Designing a minibinder against a DUF5655 domain

How can a small helical protein grip a surface where greasy side chains lie among charged ones? Covering the nonpolar parts is favorable, but any polar group buried along with them needs a partner to replace the water it loses. This is the problem posed by the target, a DUF5655 domain-containing protein from Candidatus Woesebacteria, whose site is built mainly from strands and loops.

Target sequence: MTVKINKQSSYPLDYHFRGERVNMKPLFDDLTTKLVKEIDFEYKIGKAYIGLIHTLVFAALRIQTSKIIVEFVARKQFKSPRINKVKHFQKQRWAYFVDIKESKDIDKGLIDWIKQSYE

Starting binder, 85 residues: SLDLSWQLYISEMIKAVGSTEEDVISDEVFAGLRDKLERFLRRADSDDDLEAIISMIDYLLKSPKVTRRQKRELRRIRRRAERRL

Structure prediction before any mutation:
């Protein structure tokens, strides 16, 4: 399964899986596999995060030692126990943060949230 | 550097320009976008930030919803970002 790495990436992908973060690589790969079935995007590898881009950034991943934090945006207010942080910018614009810790956390609901940020 | 949530928010605002029903965005809407892009540029401290600003501006420069005068202002911001790469 191949996902394009944007040529403007300042860091290699492996940078985000250094040390104990290597434990999150299988989870990241599972997320990638599920995402490429639904959306056409590239990874842009920055220092602090991995951006998902289709022309512009629409979501981001932060790799930690025991979880991956998924950030996406929406024009609708969502309420879910899965969402651990919300930022409201104005009117109908929100950013949402969801932790994934294991493959079962990558469900249709999460993919749909990321996909609507893409659209 | 500017918080990533801000970058996602700006990206969403820029994409919404194409969805407006008006022929062109108002100067008020444009001023809001311009001010956010200028703030992003002031806080930019990496090539990643500068390249993100340029991508956002290039998206707007392709839009028929953005007037010629508004595009001239965007090109000025774009040049400032390019000089720092």
């Amino acid at each position: 399964m191949t996902v394009k790495i944007n040529k403007q990436s300042s860091y290699p992908l492996d940078y985000h899986f250094r040390g104990e973060r290597v434990n999150m690589k299988p989870l990241f790969d599972d997320l990638t596999t599920k995402l490429v079935k639904e959306i056409d995007f590239e990874y842009k590898i920055g220092k602090a995060y991995i951006g998902l881009i289709h022309t512009l950034v629409f979501a981001a991943l932060r790799i930690q030692t025991s979880k991956i934090i998924v950030e996406f945006v929406a024009r609708k207010q969502f309420k879910s126990p899965r969402i651990n942080k919300v930022k409201h910018f104005q009117k109908q614009r929100w950013a949402y943060f969801v932790d994934i810790k294991e493959s079962k956390d990558i469900d249709k609901g999460l993919i749909d949230w990321i996909k609507q940020s893409y659209e | 550097s500017l918080d990533l949530s801000w970058q996602l928010y700006i990206s969403e605002m820029i994409k919404a320009v194409g969805s407006t029903e008006e022929d062109v965005i108002s100067d008020e809407v444009f001023a809001g976008l311009r001010d956010k892009l200028e703030r992003f540029l002031r806080r930019a401290d990496s090539d990643d930030d500068l390249e993100a600003i340029i991508s956002m501006i290039d998206y707007l420069l392709k839009s028929p919803k953005v007037t010629r005068r508004q595009k001239r202002e965007l090109r000025r911001i774009r040049r400032r970002a390019e000089r720092r790469l």

Every structure and binding effect described here is computed, and none is measured. Each design is made from the baseline, meaning the best design so far, and is compared with it.

1. What does L4R do at the start of the binder's first helix? The design ranks lower, so the starting sequence remains the baseline. Like leucine, the arginine rests against target Tyr49 and Ala60, and it adds a salt bridge to target Glu71. Elsewhere, binder Asp48 gains a hydrogen bond, while Met13 and Glu51 lose their packing. The new bridge may not repay the cost of putting a charge in a partly nonpolar spot.

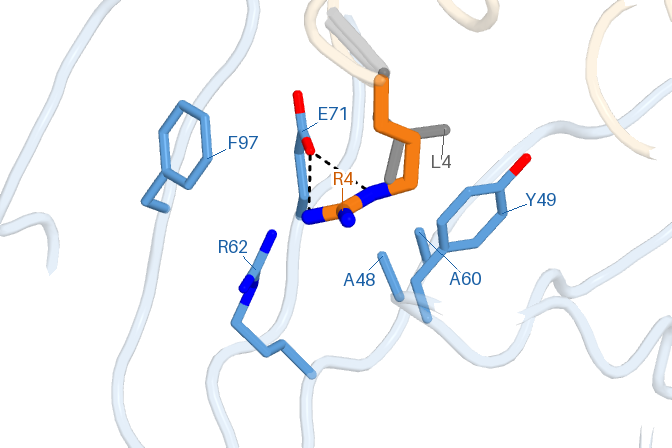
L4R near target Tyr49, Ala60 and Glu71, with the old side chain gray, the new one orange and target residues blue. The close-ups each come from a single predicted structure, whose polar contacts are dashed; only those that persist from model to model count as bonds in the text.

2. How does K15R + A16S, farther along that helix, fare? The pair is predicted to be helpful and becomes the baseline. Binder Lys15 hydrogen-bonds to the backbone of target Ser117. Arginine keeps that bond, reaches the backbone of target Val57 too, and lies against target Phe58, as suits its broad, flat tip. Binder residue 16 only grazes target Arg75 and Arg93, before and after. The contacts point toward arginine, but neither edit is tested alone.

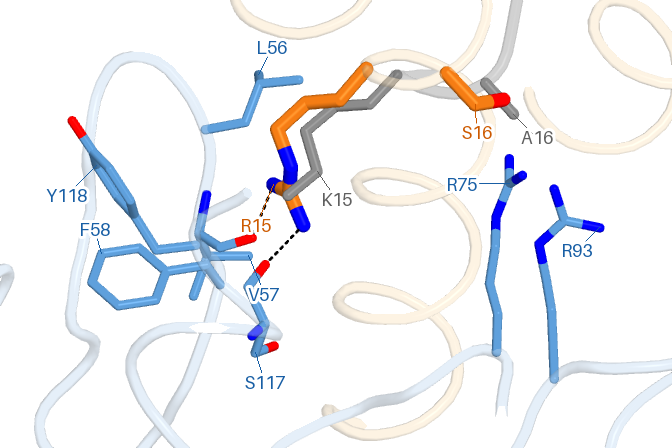
K15R + A16S with target Val57, Phe58, Arg75, Arg93 and Ser117.

3. What follows from S11G + Y59W, in the first and third helices? The predicted effect is negative. Binder Ser11 packs against target Leu56 and Val57, whereas glycine scarcely reaches Leu56. Tryptophan keeps the tyrosine's contact with target Thr55 but loses Leu56, and binder Arg15 lets go of target Val57 and Phe58. Thinner coverage of this loop, or glycine's tendency to loosen a helix, could be responsible; the two edits cannot be separated.

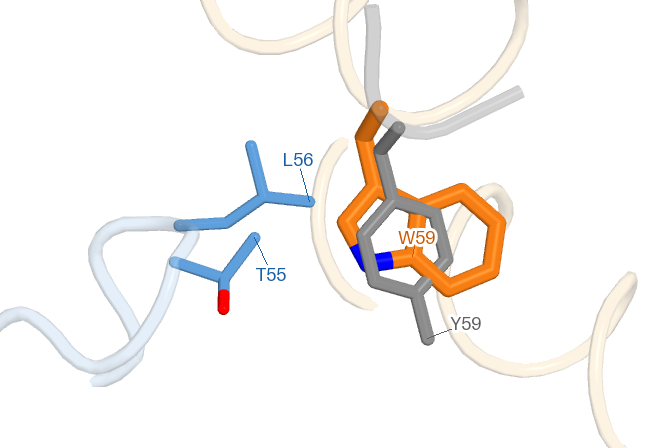
Y59W beside target Thr55 and Leu56.

4. How does the first helix respond to S5W + R15F? This design ranks far lower, and no reliable bound arrangement emerges. In the baseline, binder Ser5 hydrogen-bonds to target Glu71 and Lys87, while Arg15 bonds to the target backbone. Tryptophan may crowd the first site, and phenylalanine cannot supply the side-chain hydrogen bonds of the second. Either edit might account for the result.

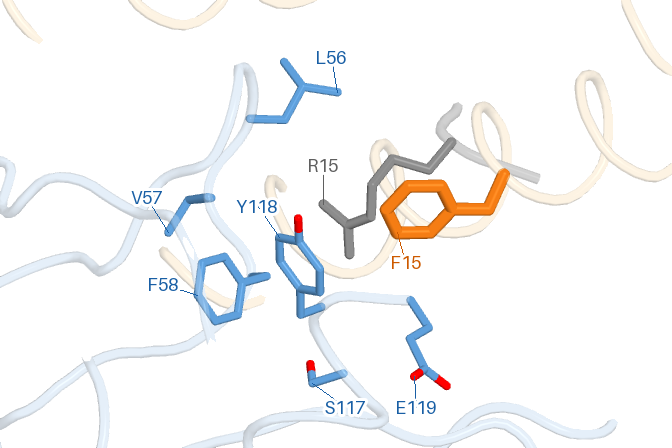
R15F laid onto the earlier design's pose, near target Val57, Phe58 and Ser117.

5. Does M13V, midway along the first helix, change the prediction? It is predicted to be harmless but no improvement, and the baseline stays. Methionine and valine both rest against target Arg93, so the shorter, branched side chain appears sufficient for this contact.

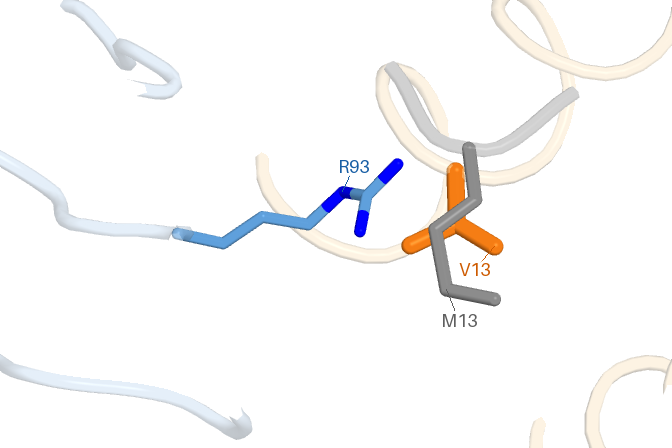
M13V next to target Arg93.

6. What happens when R15D reverses a charge on the binder? The predicted effect is strongly negative, and the binder cannot be placed with confidence. Arginine donates hydrogen bonds to the backbone of target Val57 and Ser117 and covers Phe58. Aspartate is shorter and cannot donate in the same way, so it probably leaves backbone oxygens unpartnered or repels them.

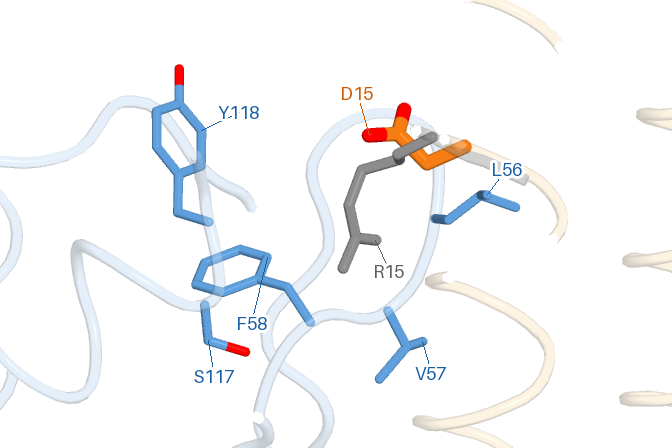
R15D with target Val57, Phe58 and Ser117.

7. Where does the small, polar substitution M13S rank? It comes out about level with the baseline, which is retained. Serine only brushes target Arg93, where methionine packs, and binder Ser11 and Met56 lose their contacts with target Leu56. Together with the valine result, this suggests that binder position 13 contributes little.

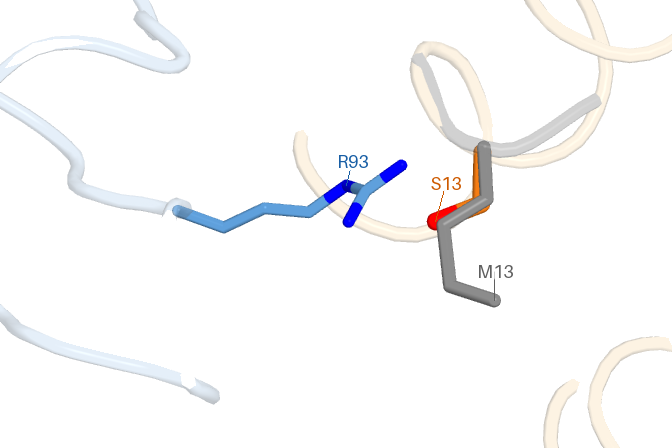
M13S next to target Arg93.

8. What is the effect of S11W in the first helix? It is predicted to be very harmful, leaving no dependable model of the complex. Binder Ser11 sits directly against target Leu56 and Val57. Although tryptophan might seem a good match for these nonpolar neighbors, its double ring probably needs more room than the gap offers.

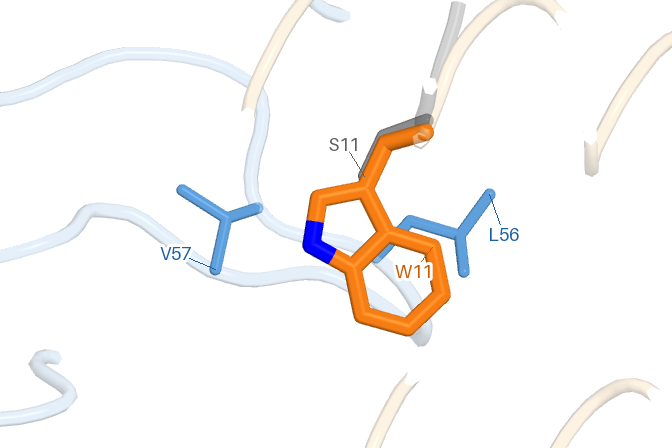
S11W against target Leu56 and Val57.

9. How does L8F, one hydrophobic residue for another, compare? It ranks much lower, with no convincing binding position. Binder Leu8 nestles among target Val57, Phe58, Ala59, Glu71 and Val73. A larger, rigid ring likely cannot fit that hollow without pushing the helix away, so shape seems to matter as well as hydrophobicity.

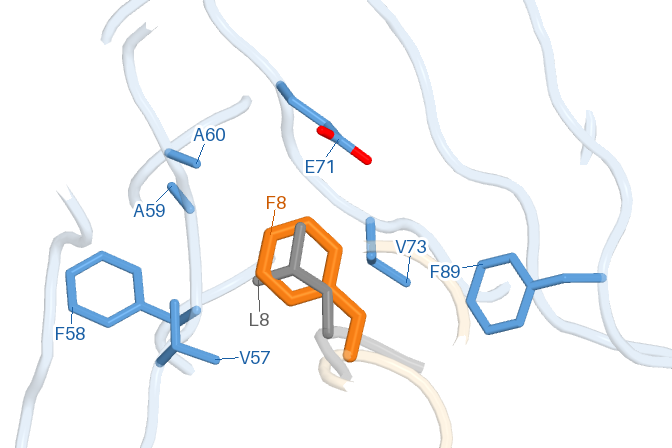
L8F among target Val57, Phe58, Ala59, Glu71 and Val73.

10. What comes of S5N, which keeps the position polar? The predicted effect is negative. Serine hydrogen-bonds to target Glu71 and Lys87 and packs against Lys87 and Phe89, but asparagine only skims Glu71 and Phe97. Binder Gln7 and Tyr9 find new hydrogen bonds, while Trp6, Tyr9 and Glu12 lose packing on target Phe89, Arg93 and Arg75, respectively. The longer side chain may shift how the helix sits.

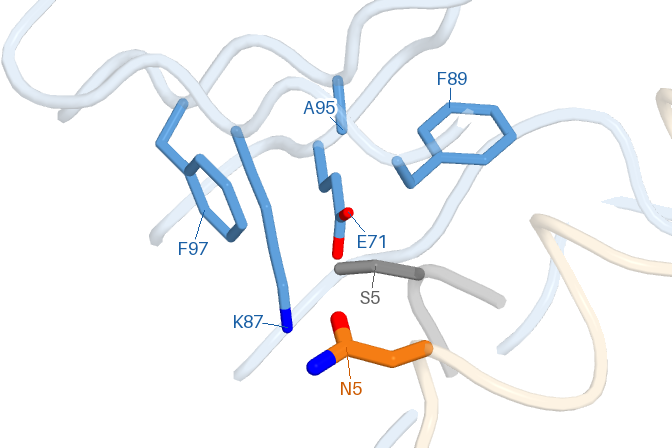
S5N near target Glu71, Lys87, Phe89 and Phe97.

11. Does D3Q, in the binder's opening loop, make a difference? The predicted effect is about neutral, and the edit is not kept. Aspartate forms a salt bridge with target Lys87, whereas glutamine has no lasting partner. Binder Gln7 gains contact with target Val57 as some packing elsewhere is lost. The bridge seems dispensable, perhaps because water competes well for charges at the rim.

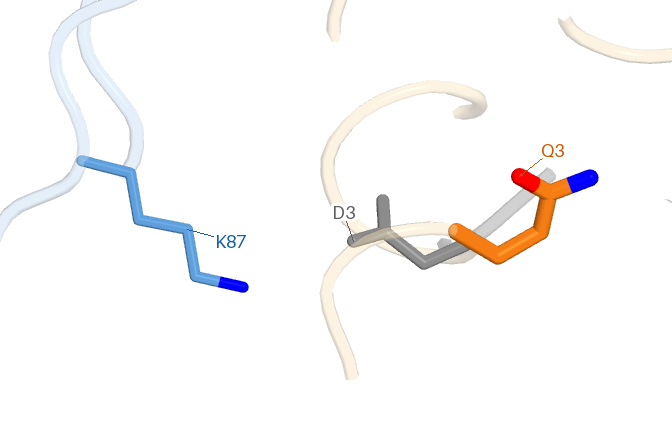
D3Q beside target Lys87.

12. How does the combination S5N + E12Q perform? It ranks below the baseline. Here binder Asn5 preserves the serine's contacts, so broken bonds at that position cannot explain both asparagine designs; both do lose the packing of binder Trp6 on target Phe89. Gln12 trades glutamate's salt bridges to target Arg75 and Arg93 for hydrogen bonds to Arg93 and the Ala74 backbone. Since S5N ranks lower by itself, the drop cannot be pinned on E12Q.

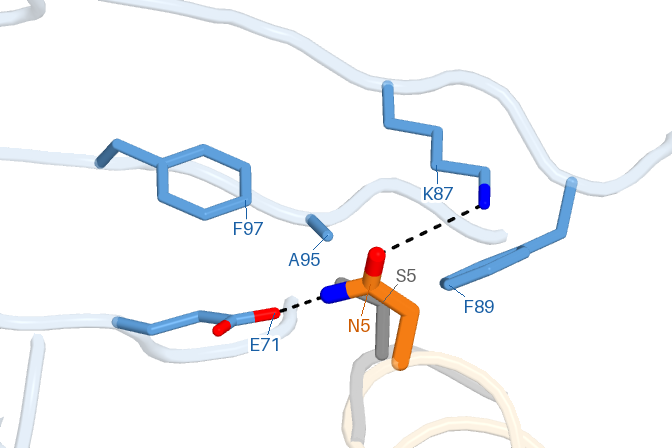
S5N with target Glu71, Lys87 and Phe89.

13. What does L4Q + Y9L do in the first helix? The pair is predicted to be severely harmful, and the binder has no trustworthy placement. In the baseline, binder Leu4 covers target Tyr49 and Ala60, and binder Tyr9 lies against target Phe89 and Arg93. Making one polar and removing the other's ring plausibly weakens the packing on both sides of Leu8, though their separate shares are unknown.

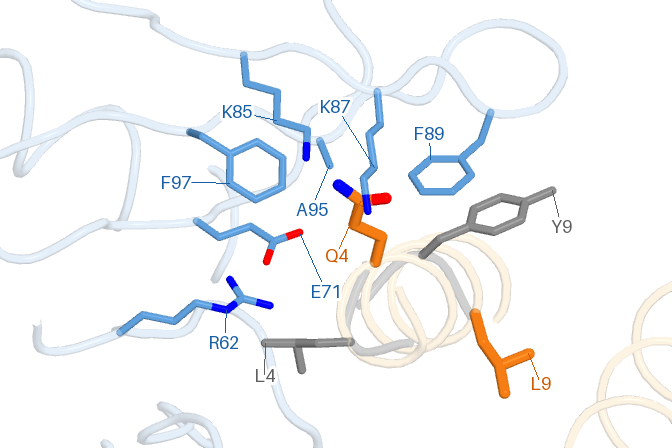
L4Q + Y9L laid onto the earlier design's pose, near target Arg62, Glu71, Lys87 and Phe89.

14. How does M56L, in the binder's third helix, turn out? The design ranks lower. Binder Met56 packs against target Leu56, which the replacement hardly reaches. Binder Gln7 and Asp48 gain contacts, while Glu51 loses target Gln8. Methionine's longer, flexible chain may be better at spanning the distance to the target loop.

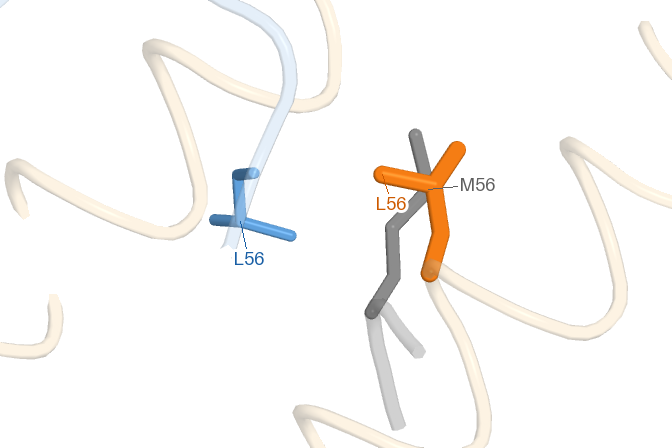
Binder edit M56L opposite target Leu56.

15. What does an aromatic ring bring in Q7F? The edit is predicted to be harmful. Phenylalanine, like glutamine, makes only glancing contact with target Tyr49 and Val57. Binder Leu4 gains packing on target Glu71, and binder Met56 loses target Leu56. These small shifts do not clearly explain the result, though the ring may simply add exposed greasy surface.

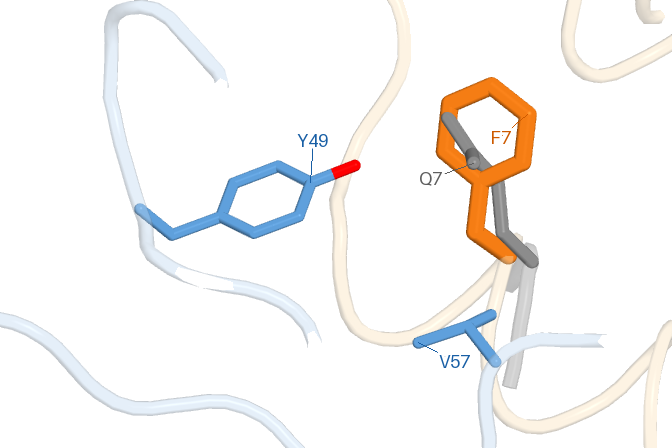
Q7F near target Tyr49 and Val57.

16. What happens when E12S removes a charge from the first helix? The predicted effect is positive, and this design becomes the baseline. Binder Glu12 forms salt bridges with target Arg75 and Arg93. Serine gives these up, keeps the packing on target Val73, and hydrogen-bonds to Arg93 through both its side chain and its backbone. A compact, neutral residue may cost less to bury here than a long, charged one.

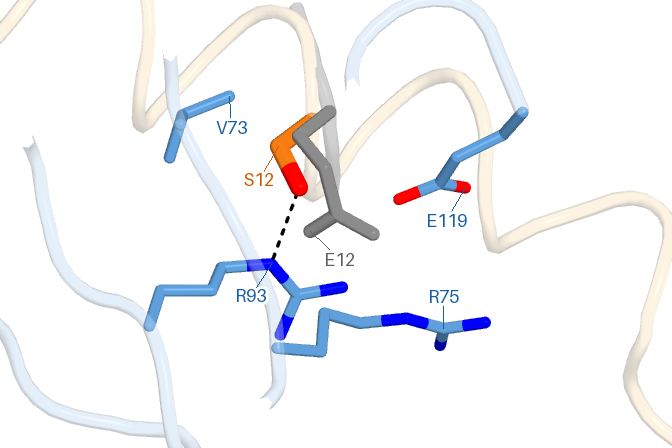
E12S with target Val73, Arg75 and Arg93.

17. What is the effect of K36L in the binder's second helix? It ranks higher and is carried forward. Neither lysine nor leucine has a steady contact with the target, so the interface does not explain the gain. Leucine might stabilize the binder's own fold, but that is conjecture.

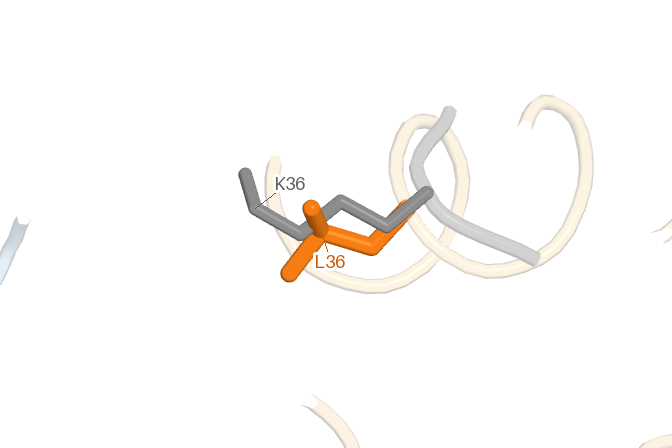
K36L, with no target residue close enough to be drawn.

The best design overall carries E12S + K15R + A16S + K36L. It ranks far above the start, and its interface is predicted with confidence. In this model, binder Ser16 also hydrogen-bonds to target Arg93.

Final binder: SLDLSWQLYISSMIRSVGSTEEDVISDEVFAGLRDLLERFLRRADSDDDLEAIISMIDYLLKSPKVTRRQKRELRRIRRRAERRL

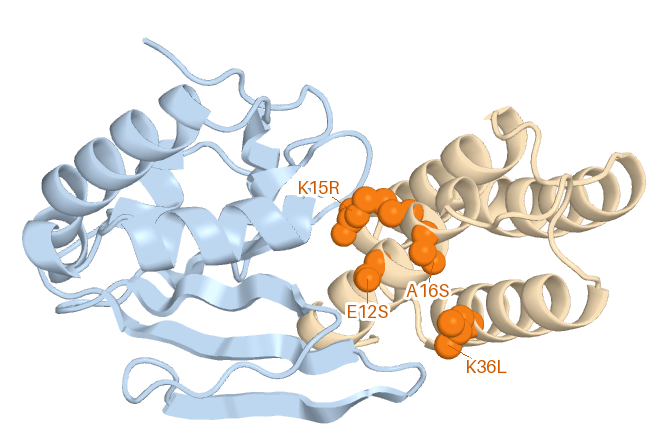
The whole final complex, with the target pale blue, the binder pale orange and side chains that differ from the start as orange spheres.

What, then, does this target want from a binder? The predictions favor a closely fitted first helix, with Leu8 in the hollow around target Val57, Ala59 and Val73. Flanking it are a nonpolar Leu4 on target Tyr49 and Ala60 and an aromatic Tyr9 on target Phe89 and Arg93, although Tyr9 is only tested alongside another edit. Small serines are favored at binder positions 5, 11 and 12. Binder position 15 appears to need a long hydrogen-bond donor, such as arginine, for the backbone of target Val57 and Ser117. From the third helix, Met56 and Tyr59 cover target Leu56, with methionine preferred over leucine.

The predictions argue against large rings at binder positions 8 and 11, phenylalanine at 7, asparagine at 5, arginine at 4 and a negative charge at 15. Positions 3 and 13 tolerate the changes tried, and leucine is favored at 36, away from the interface. At this site, close fit and well-placed hydrogen bonds appear to count for more than extra bulk or salt bridges.